Scientist: A lysine stands out at this site, on a target strand that pairs with the binder's first strand. The target is a DUF4280 domain-containing protein from Actinomycetes: MATVLTTGSQLQCAHGGSVTLTGGRSALKVDGKPVIARADVMGATISGCSTPTSSPPAPVTKPCLAVTSLIAGESTNLSAGGMKVLTTDARGLTDGIAPDGPGQWSSKSAGHSKLSAS

The starting minibinder is: GDVEIDITAADDDTIVLNIKAPDEAALRELREAARTVVPRIESGARTVEFRAGDFIVTLVRSDADAGAPRERTADGVTMRVKASSATVRRADS

Backbone model:
């Protein structure tokens, strides 16, 4: 059981970048904000990642610019618009490259405590 | 289309469900489901469950003494329930 994510939720990469959510699944809303699903985060733009751009002969790095995968956090029991709803367990990878590994993103805050799902 | 649900709060202990039906048949079913909720509240149930389209909404009540009136709107129902949170699942998932 975890809190449901919406277009008002904060999703961030591991180096402070914010994921921009432009829409969601309108059949279910919290505080007027649609819940979100895989389709709403895949390819979403990230801005503000602090990882620098670096190229050979130095180790390659680049900032997170987009979400590239969702590896956890889909509800098993709740769908909206035929798509599984995401919860605060949501996380995955980005296109960023940091010294400590590939870019990662996760949920920082749902932005509410009103709706939970498994 | 499906029923649309917007879940808000009036204060710390009241959940508000704003539910819109896509057509008259769904509206009649929604209004009937909302009407049957009152006896479960009055029987002292701490958990209130009802069906809204493809969703099953469960509310865990925060105060057993609080009754919450239903309000009909032109295209749906507004429900006010003394609860701090809701759980929703898909009825046919």
């Amino acid at each position: 059981m975890a809190t449901v994510l919406t277009t008002g939720s904060q999703l961030q990469c591991a180096h402070g970048g914010s994921v921009t959510l432009t829409g969601g699944r309108s059949a279910l809303k919290v505080d007027g904000k649609p819940v979100i699903a895989r389709a709403d985060v895949m390819g979403a733009t990230i801005s503000g990642c602090s990882t620098p751009t670096s190229s050979p002969p130095a180790p390659v790095t680049k900032p997170c610019l987009a979400v590239t995968s969702l590896i956890a956090g889909e509800s098993t029991n709740l769908s909206a618009g035929g798509m599984k709803v995401l919860t605060t367990d949501a996380r995955g990878l980005t296109d960023g490259i940091a010294p400590d590994g590939p870019g990662q993103w996760s949920s920082k805050s749902a932005g509410h405590s009103k709706l939970s799902a498994s | 289309g499906d029923v649309e649900i917007d879940i808000t709060a009036a204060d710390d202990d009241t959940i508000v469900l704003n539910i819109k039906a896509p057509d008259e048949a769904a509206l009649r079913e929604l209004r009937e489901a909302a009407r049957t909720v009152v006896p479960r509240i009055e029987s002292g149930a701490r958990t209130v469950e009802f069906r809204a389209g493809d969703f099953i909404v469960t509310l865990v009540r925060s105060d057993a003494d609080a009754g919450a009136p239903r309000e009909r709107t032109a295209d749906g129902v507004t429900m006010r329930v003394k609860a701090s949170s809701a759980t929703v699942r898909r009825a046919d998932s």

Colleague: That lysine is the target's Lys29. Every structure and outcome here is a computed prediction, with nothing measured.

Scientist: If the binder's phenylalanine 55 becomes methionine, is the complex more or less stable?

Colleague: Less stable, by prediction. Phe55 rests against target Leu78, and with methionine the binder's placement becomes uncertain. A flexible chain may cover that leucine less well than a flat ring.

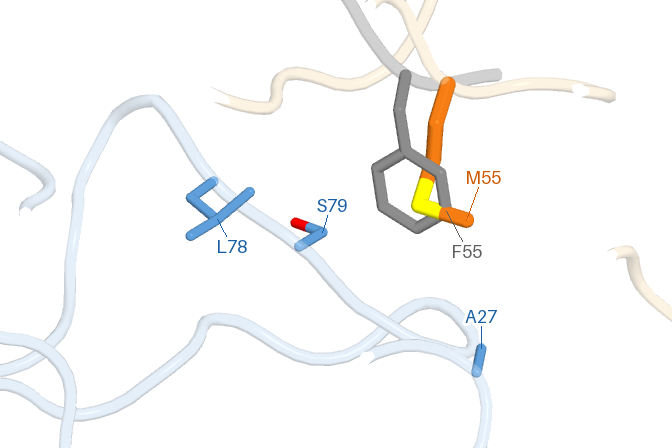
Phenylalanine 55 to methionine near target Leu78, with the old side chain gray, the new one orange and target residues blue. Throughout, dashed lines are the polar contacts of just the one model drawn; a bond that most other predictions lack is treated as absent in the text.

Scientist: Would glutamate 4 to leucine, with aspartate 6 to glycine, help engagement?

Colleague: No, they should hinder it greatly. Glu4 only grazes target Ser26 and Ala27, while Asp6 lies against Lys29 and hydrogen-bonds to the backbone of Asp31 and Gly32. No reliable pose remains, and either mutation could be responsible.

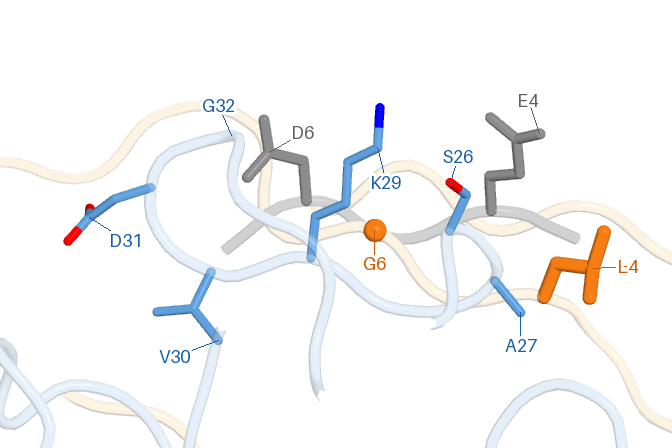
Glutamate 4 to leucine and aspartate 6 to glycine, with target Ala27 and Lys29.

Scientist: Does aspartate 6 to tyrosine, with phenylalanine 55 to valine, lose affinity?

Colleague: Yes, predicted affinity falls sharply. The binder gives up both the carboxylate beside target Lys29 and the ring against Leu78, and finds no clear position.

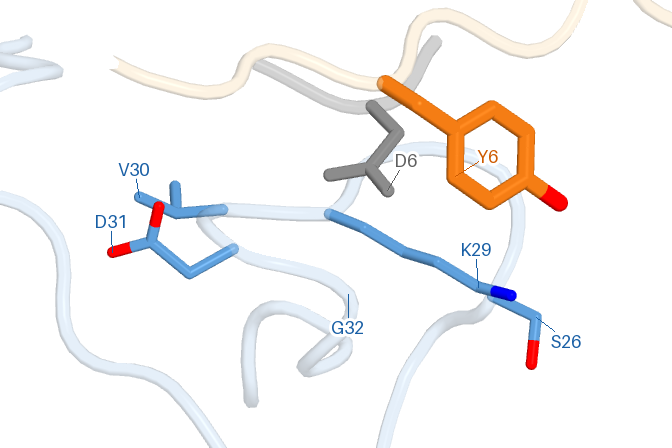
Aspartate 6 to tyrosine, laid onto the earlier pose, near target Lys29 and Asp31.

Scientist: Is aspartate 6 to glutamate, with threonine 14 to serine, a gain-of-binding variant?

Colleague: No, it is predicted to lose heavily, and the pose is unresolved. Thr14 has no consistent target contact, so suspicion falls on position 6, although this step cannot separate them.

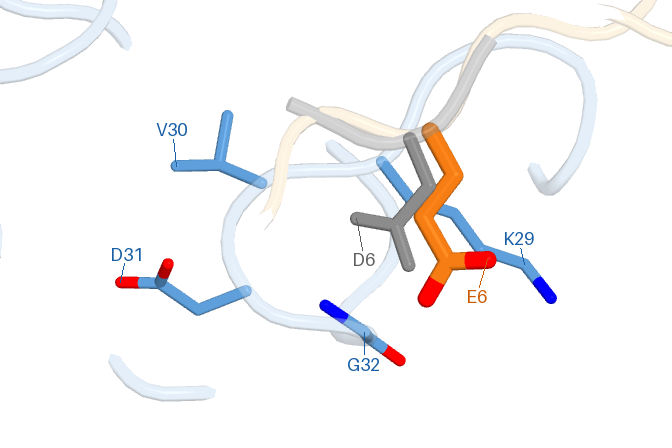
Aspartate 6 to glutamate beside target Lys29, Asp31 and Gly32.

Scientist: How stable is the complex with glutamate 4 to histidine?

Colleague: The modelled complex is less stable, with no dependable arrangement. Glu4's faint contact with target Ser26 and Ala27 hardly explains that.

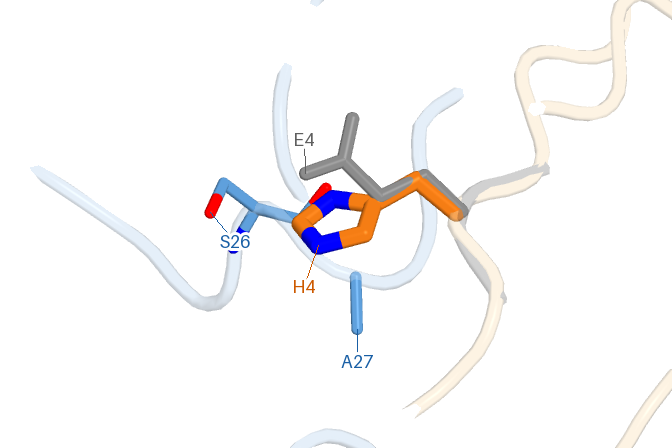
Glutamate 4 to histidine near target Ser26 and Ala27.

Scientist: Would you expect phenylalanine 55 to tryptophan to help?

Colleague: No, it should hinder engagement. The docking becomes doubtful even with an aromatic side chain. Taken with methionine, this suggests the space by target Leu78 suits phenylalanine's particular size and shape.

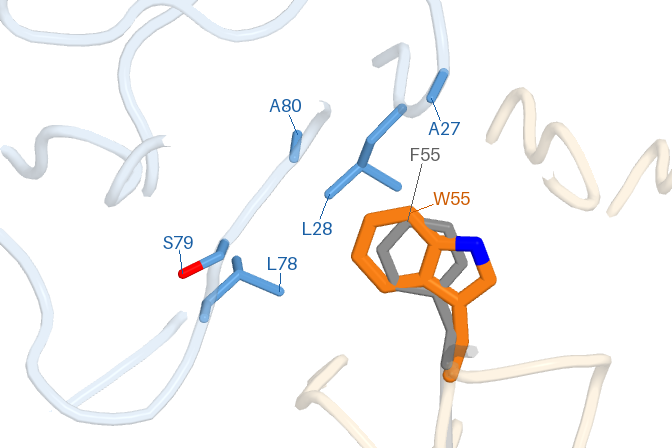
Phenylalanine 55 to tryptophan near target Leu28, Leu78 and Ala80.

Scientist: Do isoleucine 5 to asparagine and aspartate 6 to tyrosine cost affinity?

Colleague: Yes, a great deal in the prediction, leaving no settled pose. Ile5 pairs its backbone with target Ala27 and Lys29 and leans on Leu28. Polar asparagine probably suits that leucine poorly, but Asp6 is gone too.

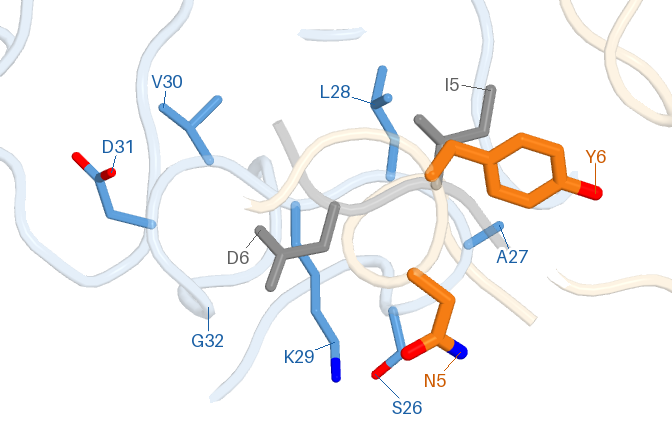
Isoleucine 5 to asparagine and aspartate 6 to tyrosine, laid onto the earlier pose, near target Leu28 and Lys29.

Scientist: Does alanine 86 to glycine count as a gain of binding?

Colleague: No, it is a large predicted loss, with the placement unclear. Ala86, in a binder loop, forms backbone hydrogen bonds with target Lys114 and Ser116. Glycine could form them too, but its flexibility may loosen the loop.

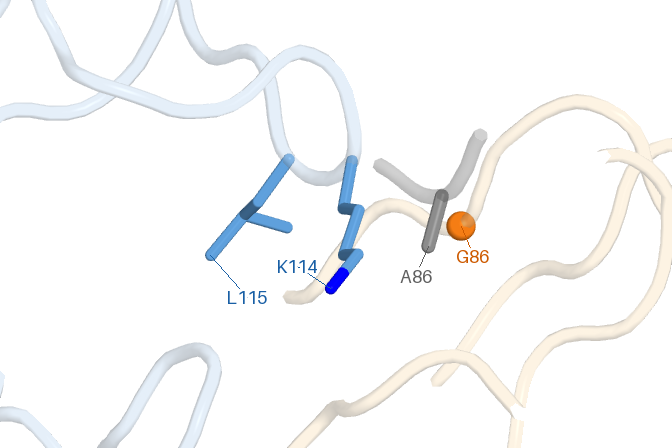
Alanine 86 to glycine beside target Lys114 and Leu115.

Scientist: With aspartate 6 to glutamate alone, is the complex more or less stable?

Colleague: Far less stable, as computed, and without a convincing pose. The charge is unchanged, so length probably matters: an extra methylene could push the carboxylate past the backbone of target Asp31 and Gly32.

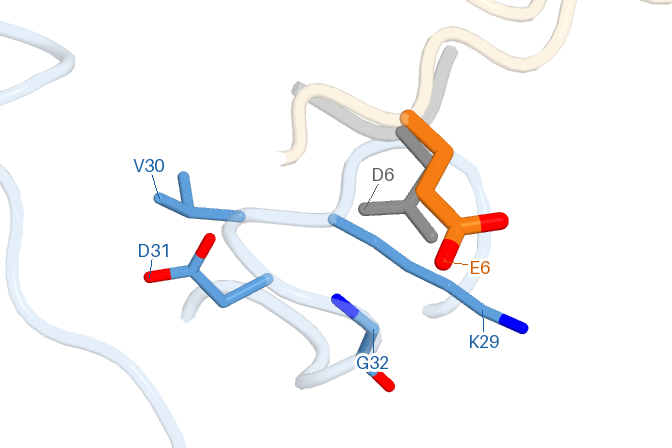
Aspartate 6 to glutamate with target Lys29 through Gly32.

Scientist: Would glutamate 4 to alanine, with aspartate 6 to serine, aid engagement?

Colleague: No, they should hinder it severely, and no firm position emerges. Serine can hydrogen-bond but lacks aspartate's reach and its charge beside target Lys29. The alanine may contribute too.

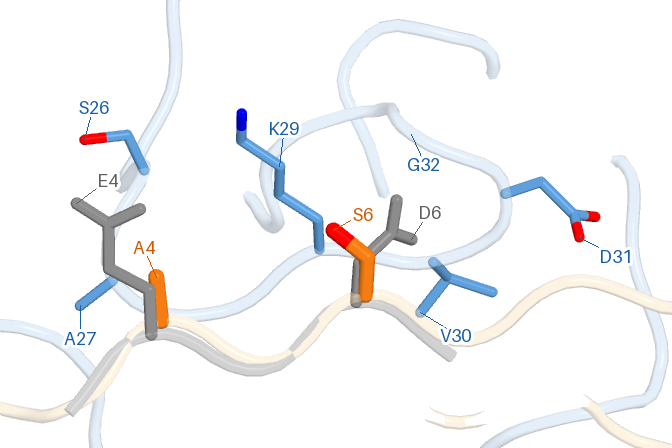
Glutamate 4 to alanine and aspartate 6 to serine, near target Ala27 and Lys29.

Scientist: Is affinity lost with isoleucine 7 to arginine and alanine 9 to glutamate?

Colleague: Yes, the predicted loss is large and the pose uncertain. Ile7 pairs with the backbone of target Lys29 and Asp31 and touches Leu115, while Ala9 meets Lys114. A charge against the leucine may outweigh any attraction between glutamate and Lys114.

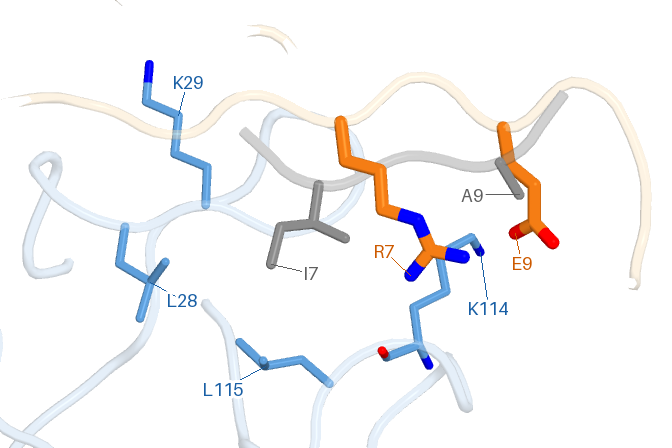
Isoleucine 7 to arginine and alanine 9 to glutamate, laid onto the earlier pose, near target Lys114 and Leu115.

Scientist: Does threonine 8 to leucine, with arginine 90 to lysine, gain binding?

Colleague: No, it loses predicted binding and cannot be placed reliably. Thr8 merely brushes target Asp31 and Lys114, and Arg90 bonds to Asn77 through backbone atoms that lysine shares, so the contacts offer little explanation.

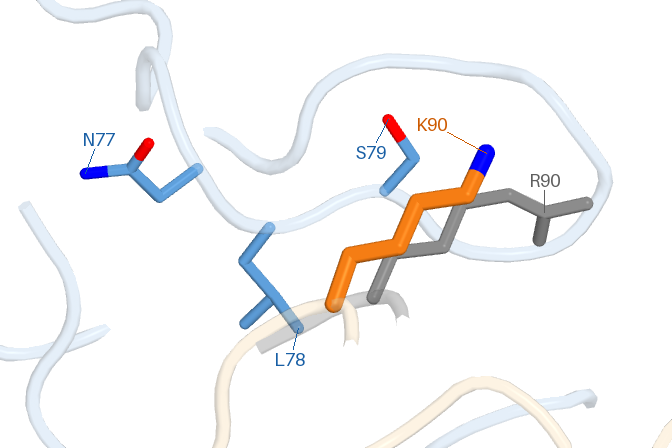
Arginine 90 to lysine near target Asn77, Leu78 and Ser79.

Scientist: What does glutamate 4 to aspartate do to stability?

Colleague: The predicted complex is less stable, its arrangement in doubt. Keeping the charge near target Ser26 and Ala27 is apparently not enough, though such light contact leaves the reason open.

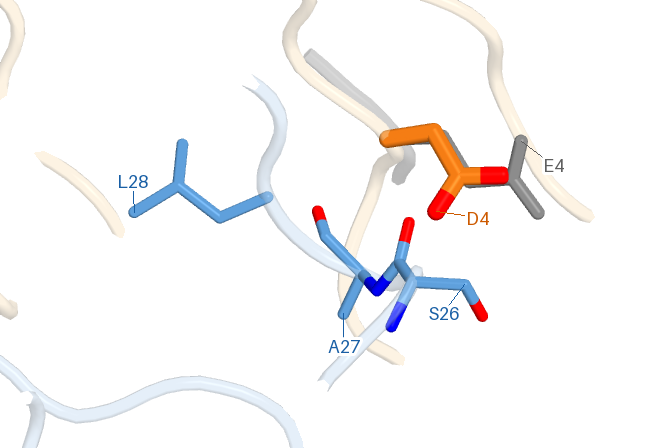
Glutamate 4 to aspartate near target Ser26, Ala27 and Leu28.

Scientist: Would valine 88 to isoleucine help the binder engage?

Colleague: Yes, it should help greatly, and this becomes the best design so far. Val88 touches target Leu78 and Leu115. Isoleucine keeps both, reaches Leu28 and adds backbone hydrogen bonding with Ser116. Its extra carbon probably fills the leucine cluster better, while its branched shape still suits a strand.

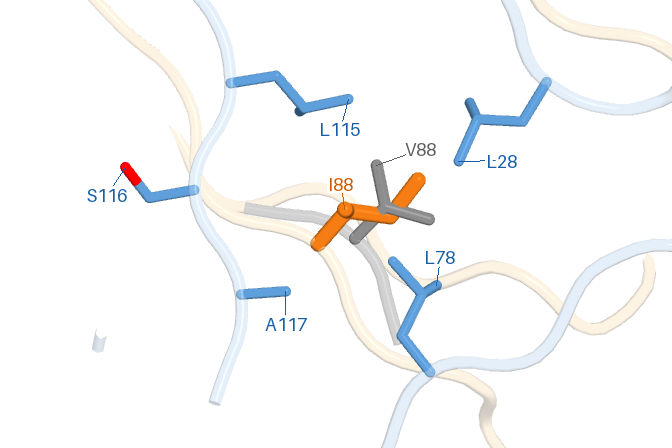
Valine 88 to isoleucine among target Leu28, Leu78 and Leu115.

Scientist: On that design, does arginine 90 to asparagine lose affinity?

Colleague: No, it gains predicted affinity and is carried forward. Arg90 pairs with the backbone of target Asn77 and lies against Ser79. Asparagine keeps the pairing, contacts Leu78 and hydrogen-bonds to Ser79's backbone, which a short amide seems well placed to reach. That apparently outweighs binder Thr87 leaving target Ser116 and binder Ile88 leaving target Leu28.

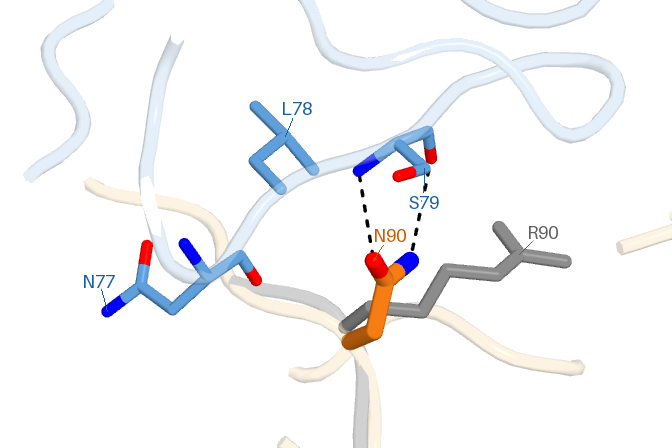
Arginine 90 to asparagine beside target Asn77, Leu78 and Ser79.

Scientist: Is adding isoleucine 7 to valine and arginine 70 to leucine a gain of binding?

Colleague: Yes, a predicted gain, and both join the best design so far. Val7 keeps the pairing with target Lys29 and Asp31 and the contact with Leu115. Position 70 has no lasting target contact either way. Binder Ile88 regains target Leu28, perhaps because valine leaves room, but neither mutation can be credited alone.

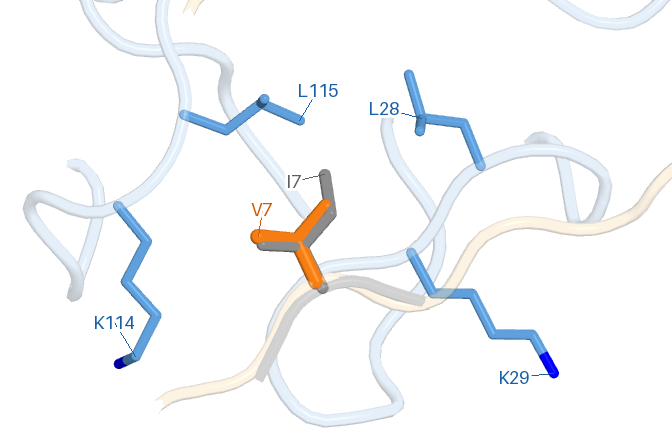
Isoleucine 7 to valine near target Leu28, Lys29 and Leu115.

Scientist: If threonine 8 to histidine and isoleucine 15 to tyrosine go in, is the complex more or less stable?

Colleague: About equally stable in the prediction, so neither is kept. His8 turns a glancing contact into a hydrogen bond with target Asp31. Tyr15 touches Lys114, as Ile15 does, and also bonds to its backbone, while binder Ser93 bonds to the backbone of target Asn77. However, the binder's Ile5 and Phe55 lose target Leu28, and its Val7 loses Leu115. The polar gains and hydrophobic losses seem to cancel.

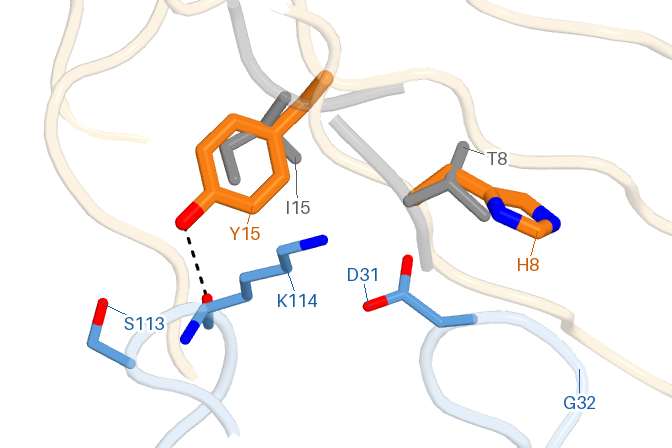
Threonine 8 to histidine and isoleucine 15 to tyrosine, near target Asp31 and Lys114.

Scientist: Which design is best overall?

Colleague: The one carrying Val7, Leu70, Ile88 and Asn90. It is predicted to bind far better than the start, with a confidently modelled interface: GDVEIDVTAADDDTIVLNIKAPDEAALRELREAARTVVPRIESGARTVEFRAGDFIVTLVRSDADAGAPLERTADGVTMRVKASSATIRNADS

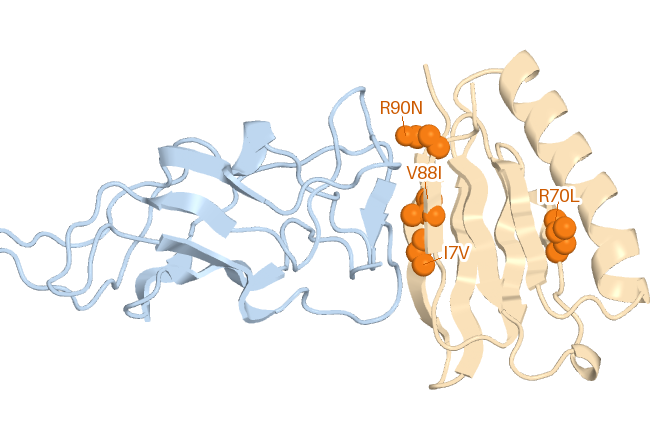
The final complex, target pale blue and binder pale orange, with side chains that differ from the start as orange spheres.

Scientist: What does this target want from a binder?

Colleague: The predictions favor backbone pairing around a hydrophobic center. Binder positions 5 and 7 pair with target Ala27, Lys29 and Asp31, while 86, 88 and 90 pair with Lys114, Ser116 and Asn77. The target's Leu28, Leu78 and Leu115 are best covered by branched hydrophobic side chains at 5, 7 and 88, especially isoleucine at 88, plus phenylalanine at 55. Short polar side chains suit the edges, with aspartate at 6 and asparagine at 90 reaching target backbone.

The predictions argue against replacing Asp6 or Glu4, even with the other acid, against glycine at 86 and against reshaping Phe55. Polar or charged side chains at 5 and 7 also look unfavorable, though they appear only in paired mutations. Extra hydrogen bonds seem to bring no benefit when contact with the leucines is lost.